User: The target is a YbgA family protein from Clostridium thailandense: MIDKAERKRIEEEWAKYKYCIMERSYKFYKEISKSLSHSNISYEQFIGQINQFMSIKTDKSQILNTIYHVWGYFKKIASEEEKKQVLILINKYKNNQCSEREIKTLLYQYALKYNVTYLINSYYFNK

The starting design is a 64-residue minibinder: PVISEEEMRRILEAAYRAGEFPFDALMEVLRARIGDEDAFVEVGLEAMRVDDEFDDAVEAAENQ

Modelled complex:
């Protein structure tokens, strides 16, 4: 049984990795989330799982699903012009006219503008 | 209109029940029907609003 401090450390680190995992596999994202709710894995075991799943290649549908989840933080507070910007970039991405990096850059700018600390601290934007 | 709000909700619900990504499924339908970028953006804004209501309804149901 792990103590509360180790559990909190795992949860905080998971919050930073969850969108990285989600864009690789929504299935694994759900499995890890469920595992953390129902088991007392150690920090070492948790990081081992993260490192394993971080080696999985992203694909376009998982990337888009993750973009939509992250966009969810802004849906109710973003301006009409900001919503238009996101729609245009997503459509360009589906047409191979922009990169995932360009969309992540825009979403990070929104996280900073709206002070969404959860997203600002996410490893999702590091690549 | 290219698509009604009622049809948007049906698409979102069907994708949700199938374990698919509801908003992505809706956007694929819009991409298939709308070639003009300005028109796509206008309908896309409505789709975002409908999806927001759909997400709220799902969240409420899951909390009961």
């Amino acid at each position: 049984m792990i103590d509360k401090a180790e559990r909190k450390r795992i949860e905080e680190e998971w919050a930073k990795y969850k969108y990285c995992i989600m864009e690789r596999s929504y299935k694994f994202y759900k499995e890890i989330s469920k595992s953390l709710s129902h088991s007392n894995i150690s920090y070492e075991q948790f990081i081992g799982q993260i490192n394993q799943f971080m080696s999985i290649k992203t694909d376009k549908s998982q990337i888009l699903n993750t973009i939509y989840h992250v966009w969810g933080y802004f849906k109710k507070i973003a301006s009409e012009e900001e919503k238009k910007q996101v729609l245009i970039l997503i459509n360009k991405y589906k047409n191979n006219q922009c990169s995932e990096r360009e969309i992540k850059t825009l979403l990070y700018q929104y996280a900073l503008k709206y002070n969404v600390t959860y997203l600002i601290n996410s490893y999702y934007f590091n690549k | 209109p290219v698509i009604s709000e009622e049809e948007m909700r049906r698409i979102l619900e069907a994708a949700y029940r199938a374990g698919e990504f509801p908003f992505d499924a809706l956007m694929e339908v819009l991409r298939a029907r709308i070639g003009d970028e300005d028109a796509f953006v206008e309908v896309g804004l409505e789709a975002m609003r409908v999806d927001d209501e759909f997400d709220d309804a799902v969240e409420a149901a899951e909390n009961q």

How does it sit on the target?

Expert: Every structure and binding outcome here is predicted rather than measured. The binder mainly uses helices 2 and 3. On helix 2, F23 and D24 rest against target Y68, D24 and E28 form salt bridges with target K94, and R31 hydrogen-bonds to target N91 and N95. In the preceding loop, F21 meets target N65.

Along helix 3, F40, V41, L45 and M48 cover a target surface that includes W71, K83, K84, L87, I88 and N91. Farther along, the binder's D51, D52, D55 and D56 face target K75 and K76.

User: What does L45F do in helix 3?

Expert: This variant is predicted to bind worse, so the starting design remains the baseline. The leucine sits among target E80, K83, K84 and L87, where even the charged residues offer hydrocarbon stems. With phenylalanine, the binder cannot be placed reliably, perhaps because a rigid ring fits poorly between them.

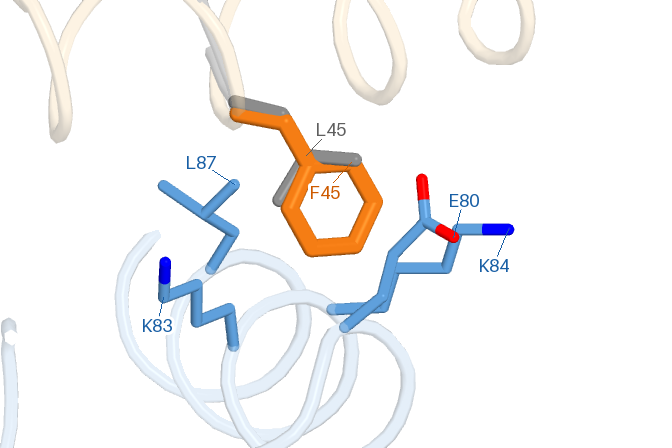
L45F is overlaid on the earlier pose, with the old side chain gray, the new one orange, and target E80, K83, K84 and L87 blue. Only one of the repeated predictions is pictured each time, with dashes for its possible hydrogen bonds; some don't hold up in repeat predictions, and the text doesn't count them.

User: And D51A, farther along that helix?

Expert: It is predicted to bind better and becomes the baseline. Position 51 trades a salt bridge with target K75 for contact with target Y68, which also gains hydrogen bonds to the binder's backbone at M48 and D52. Binder D55 and D56 lose their salt bridges too, suggesting that a close fit against the tyrosine is worth more than those charge pairs.

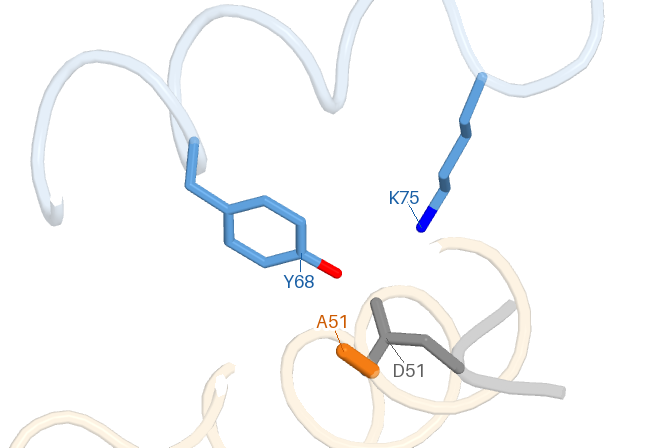
D51A is shown with target Y68 and K75.

User: What about F21N in the loop?

Expert: Predicted binding is far worse. In the baseline, the ring lies against target Y26, S61, Q62 and N65. Asparagine leaves the binder's placement uncertain, probably because a small amide cannot cover the same surface.

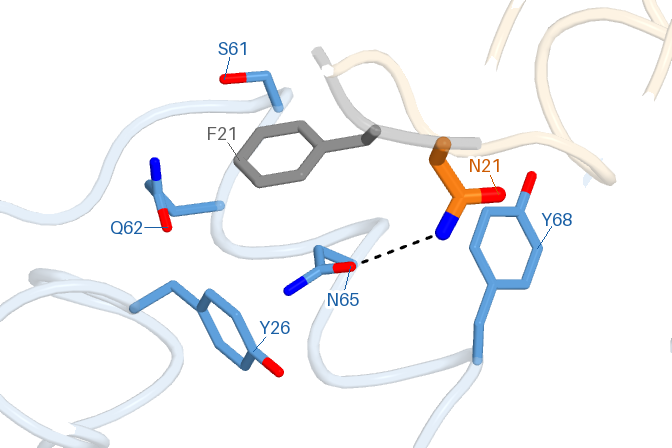
F21N appears beside target Y26, S61, Q62, N65 and Y68.

User: How does L45W/M48F fare?

Expert: The pair is predicted to bind far worse. Both substitutions enlarge helix 3 residues that touch target L87, with binder M48 also reaching target W71. No dependable arrangement emerges. Crowding is plausible, but this variant cannot separate the two effects.

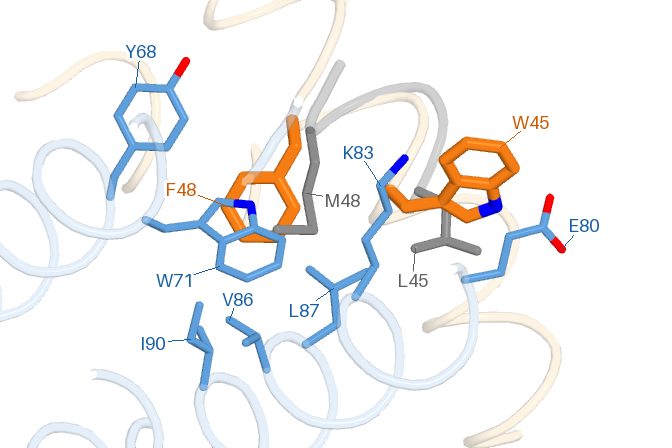
L45W/M48F is drawn with target residues including W71, E80, K83 and L87.

User: And F21I/M27R?

Expert: This too is expected to bind far worse, leaving the D51A baseline in place. Isoleucine removes the loop's aromatic ring, while arginine puts a charge on helix 2 where methionine grazes target L87. Either could explain why the binder finds no clear position.

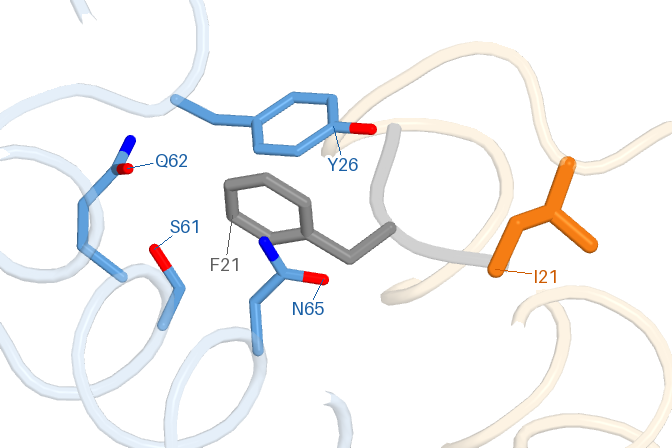
F21I is superimposed on the earlier pose near target Y26, S61, Q62 and N65.

User: What happens with E28D/M48F?

Expert: It is predicted to bind far better, and both substitutions carry forward. The shorter acid on helix 2 keeps its salt bridge with target K94. On helix 3, F48 retains methionine's contacts with target W71 and L87 and also lies against target Y68 and K83. Binder D55 now hydrogen-bonds to that tyrosine as the backbone bonds disappear. A ring plausibly suits these aromatic neighbours, though the gain belongs to the pair.

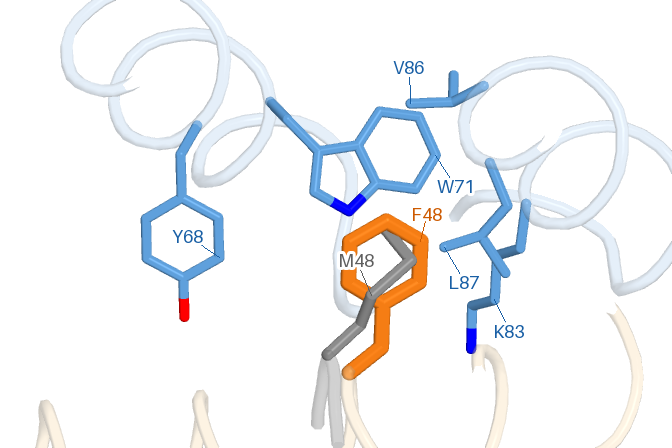
M48F is shown among target Y68, W71, K83, V86 and L87.

User: What about G44L in helix 3?

Expert: The prediction is for much worse binding. Glycine only brushes target L87, whereas leucine presses against it. Binder M27 gains contacts, but binder R31, E37 and L45 lose their links to target N91, I88 and E80, respectively. The added bulk may disturb how the helices settle.

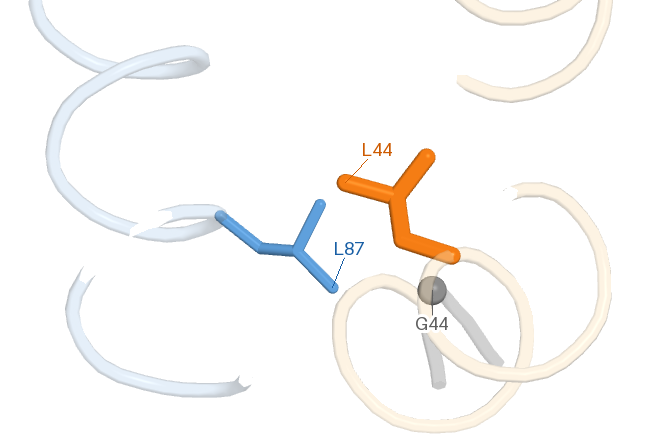
G44L is pictured beside target L87.

User: And F48D?

Expert: That variant is predicted to bind far worse. The ring against target Y68, W71, K83 and L87 gives way to a short acid, and no reliable complex results. Burying a charge on this largely hydrophobic patch is probably costly.

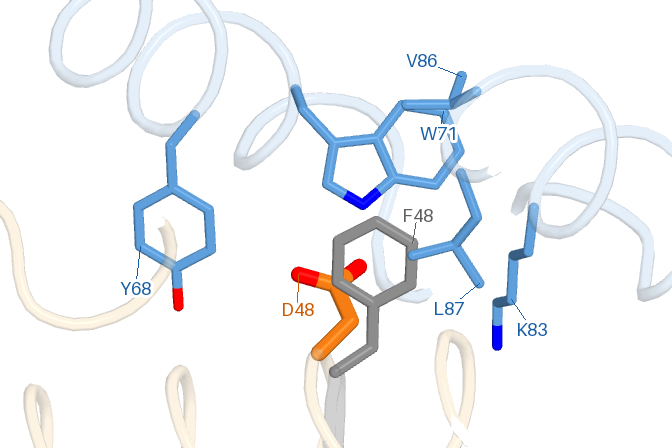
F48D is laid over the earlier pose with target Y68, W71, K83, V86 and L87.

User: What does F23V do in helix 2?

Expert: It makes predicted binding far worse. Valine still touches target Y68, but binder D55 loses its hold on that tyrosine, and binder F48 parts from target W71. The larger ring may help organize the surrounding interface.

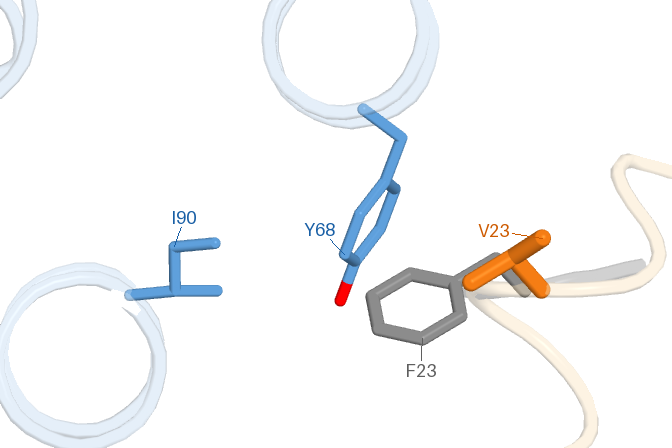
F23V appears with target Y68 and I90.

User: How about A51V?

Expert: Predicted binding is about the same, so alanine stays. Valine makes fuller contact with target Y68, and binder F23 gains target L64 and I90. Binder R31 loses its hydrogen bond to target N91 but also escapes the like charge of target K94. These changes may roughly cancel.

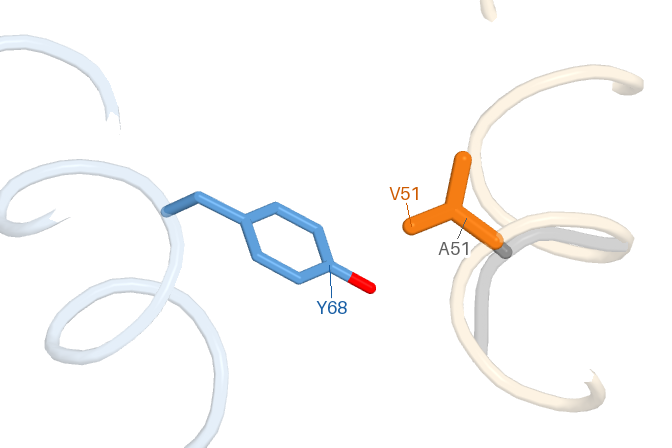
A51V is drawn next to target Y68.

User: What happens with L45P?

Expert: The variant is expected to bind far worse. Proline replaces the leucine lying against target E80, K83, K84 and L87, and the binder has no convincing placement. Lacking a backbone amide hydrogen, proline probably disrupts helix 3 as well.

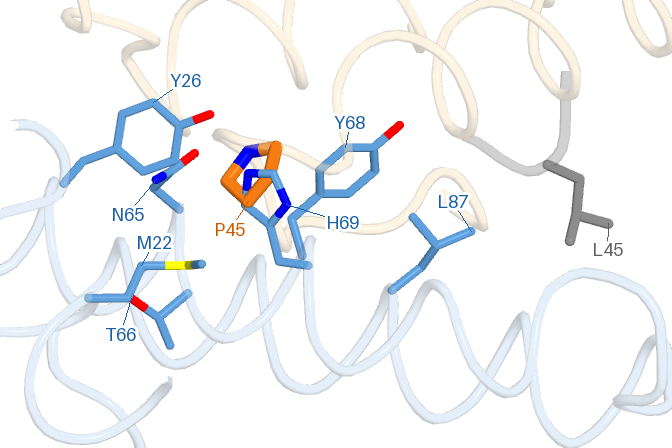
L45P is overlaid on the earlier pose, with target residues including Y26, N65, Y68 and L87.

User: And L45H?

Expert: Histidine is also predicted to bind far worse. Of leucine's target partners it keeps only K83, the binder shifts, and its E37 leaves target I88. Together, the variants here suggest a site suited to an aliphatic side chain that favors a helix.

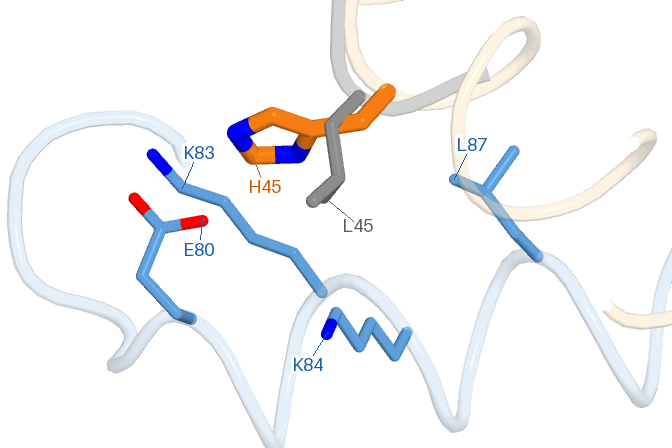
L45H is shown with target E80, K83, K84 and L87.

User: How does D28Y/E37I compare?

Expert: It binds far worse in the prediction. Helix 2 gives up the acid paired with target K94, and helix 3 swaps the glutamate touching target I88 for a branched hydrophobe. The resulting geometry is uncertain, and neither substitution can be blamed alone.

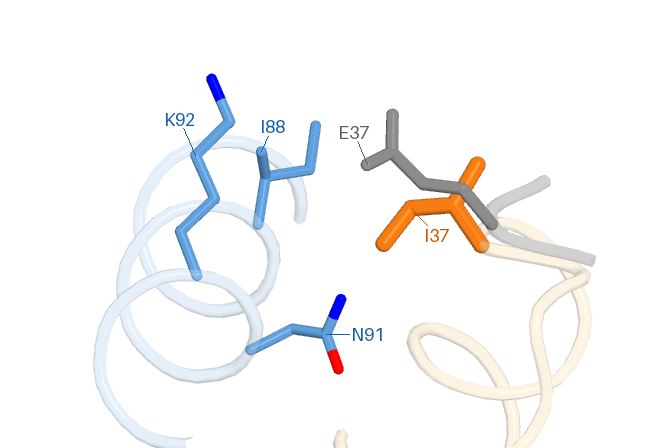
E37I is pictured near target I88, N91 and K92.

User: What about D28P?

Expert: Far worse binding is predicted. Proline cannot replace aspartate's salt bridge with target K94 and may also distort helix 2. Without a trustworthy placement, those explanations remain entangled.

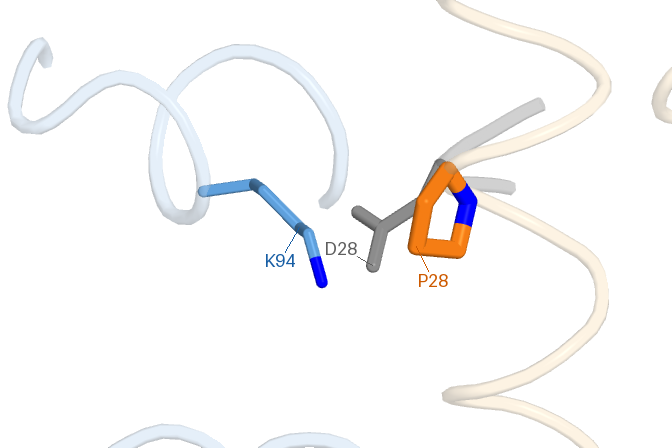
D28P appears alongside target K94.

User: And F48M/A51D, restoring two starting residues?

Expert: This is predicted to bind far worse, so the baseline remains E28D/M48F/A51 at these positions. Methionine keeps target W71, K83 and L87 but misses Y68, and the aspartate finds no lasting partner. Binder D55 also loses target Y68, although binder D24 picks it up. Engaging this tyrosine from helix 3 seems valuable.

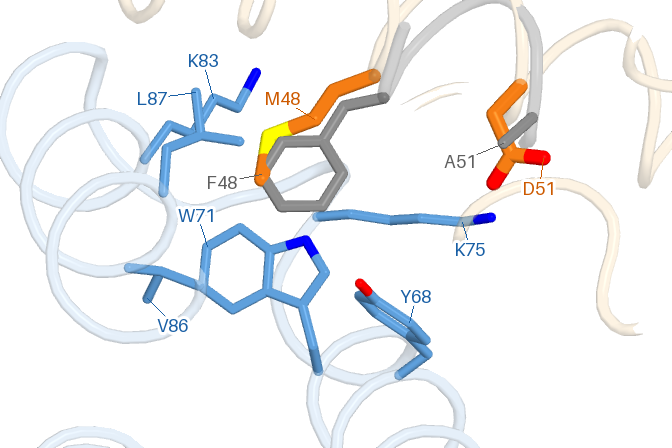
F48M/A51D is drawn with target Y68, W71, K75, K83, V86 and L87.

User: What does D24N do in helix 2?

Expert: The variant is predicted to bind better and becomes the baseline. Position 24 gives up its salt bridge with target K94, keeps touching target L64, and hydrogen-bonds to both the side chain and backbone of target S61. Unlike aspartate, asparagine can donate hydrogen bonds as well as accept them, which may suit this spot. Binder F23 and M27 also gain contact with target I90, while binder R31 loses its bond to target N91.

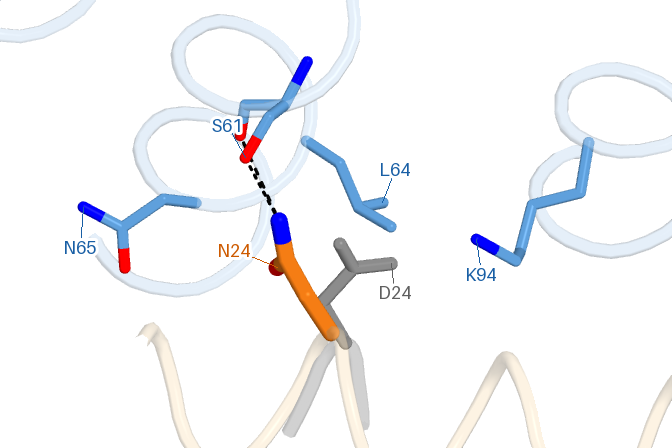
D24N is shown among target S61, L64, N65 and K94.

User: And R31F, on the same helix?

Expert: Better binding is predicted, and the substitution joins the baseline. Arginine rests against target K94, while phenylalanine reaches both K94 and N95. A neutral ring may cover the lysine's stem without charge repulsion, apparently outweighing the packing lost by binder M27 and E37.

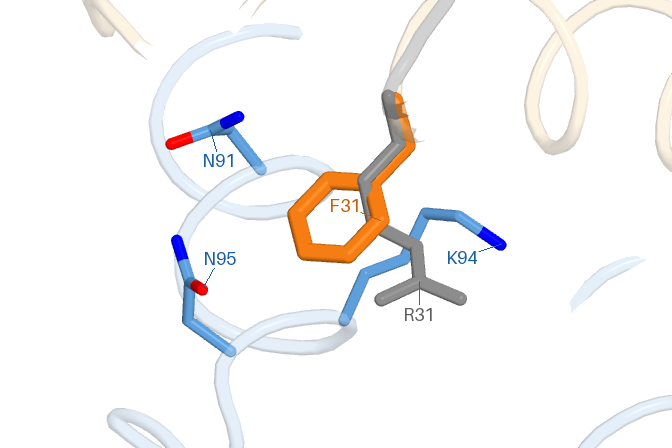
R31F appears with target N91, K94 and N95.

User: What does F21N do on this baseline?

Expert: It is predicted to bind worse, so phenylalanine stays. The ring's contacts with target Y26, S61, Q62 and N65 give way to glancing ones with N65 and H69. Despite some gains elsewhere, binder F23 loses target L64 and I90, and binder N24 loses its bond to the backbone of target S61. The penalty is smaller than before, perhaps because the remaining interface now compensates better.

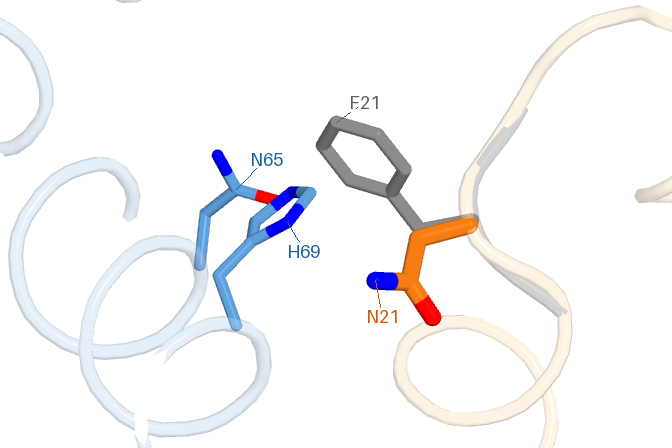
F21N is shown near target N65 and H69, with the old binder laid onto the new pose.

User: Which design comes out best overall?

Expert: The one carrying D24N/E28D/R31F/M48F/D51A is predicted to bind far better than the start, with a confidently modelled interface. Its sequence is: PVISEEEMRRILEAAYRAGEFPFNALMDVLFARIGDEDAFVEVGLEAFRVADEFDDAVEAAENQ

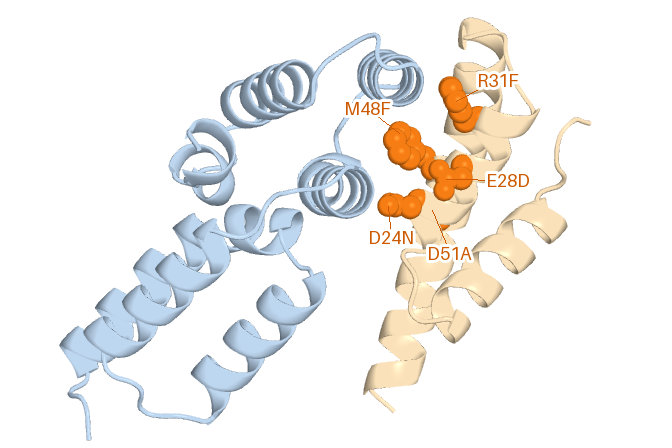
The whole final complex shows the target in pale blue and the binder in pale orange, with side chains that differ from the start as orange spheres.

User: What does this target want from a binder?

Expert: The predictions favor well-fitted hydrophobic contacts. On the binder, that means aromatic F21 against target Y26, S61, Q62 and N65, F23 against target L64, Y68 and I90, and F31 against target K94 and N95. Helix 3 surrounds target L87 with aliphatic V41 and L45 and aromatic F48, though the gain with F48 is seen only alongside E28D. Binder position 44 favors glycine over leucine, and position 51 suits a small nonpolar residue.

The favored polar contacts are an amide at binder position 24 for target S61 and the N65 backbone, and acids at binder positions 28, 37 and 55 for target K94, K92 and Y68, respectively. Salt bridges are not always worth keeping, as D24N and D51A illustrate.

In the binder, the predictions argue against shrinking F21 or F23, adding bulk at 44, placing a ring at 45, putting an acid at 48, or introducing proline into the contacting helices.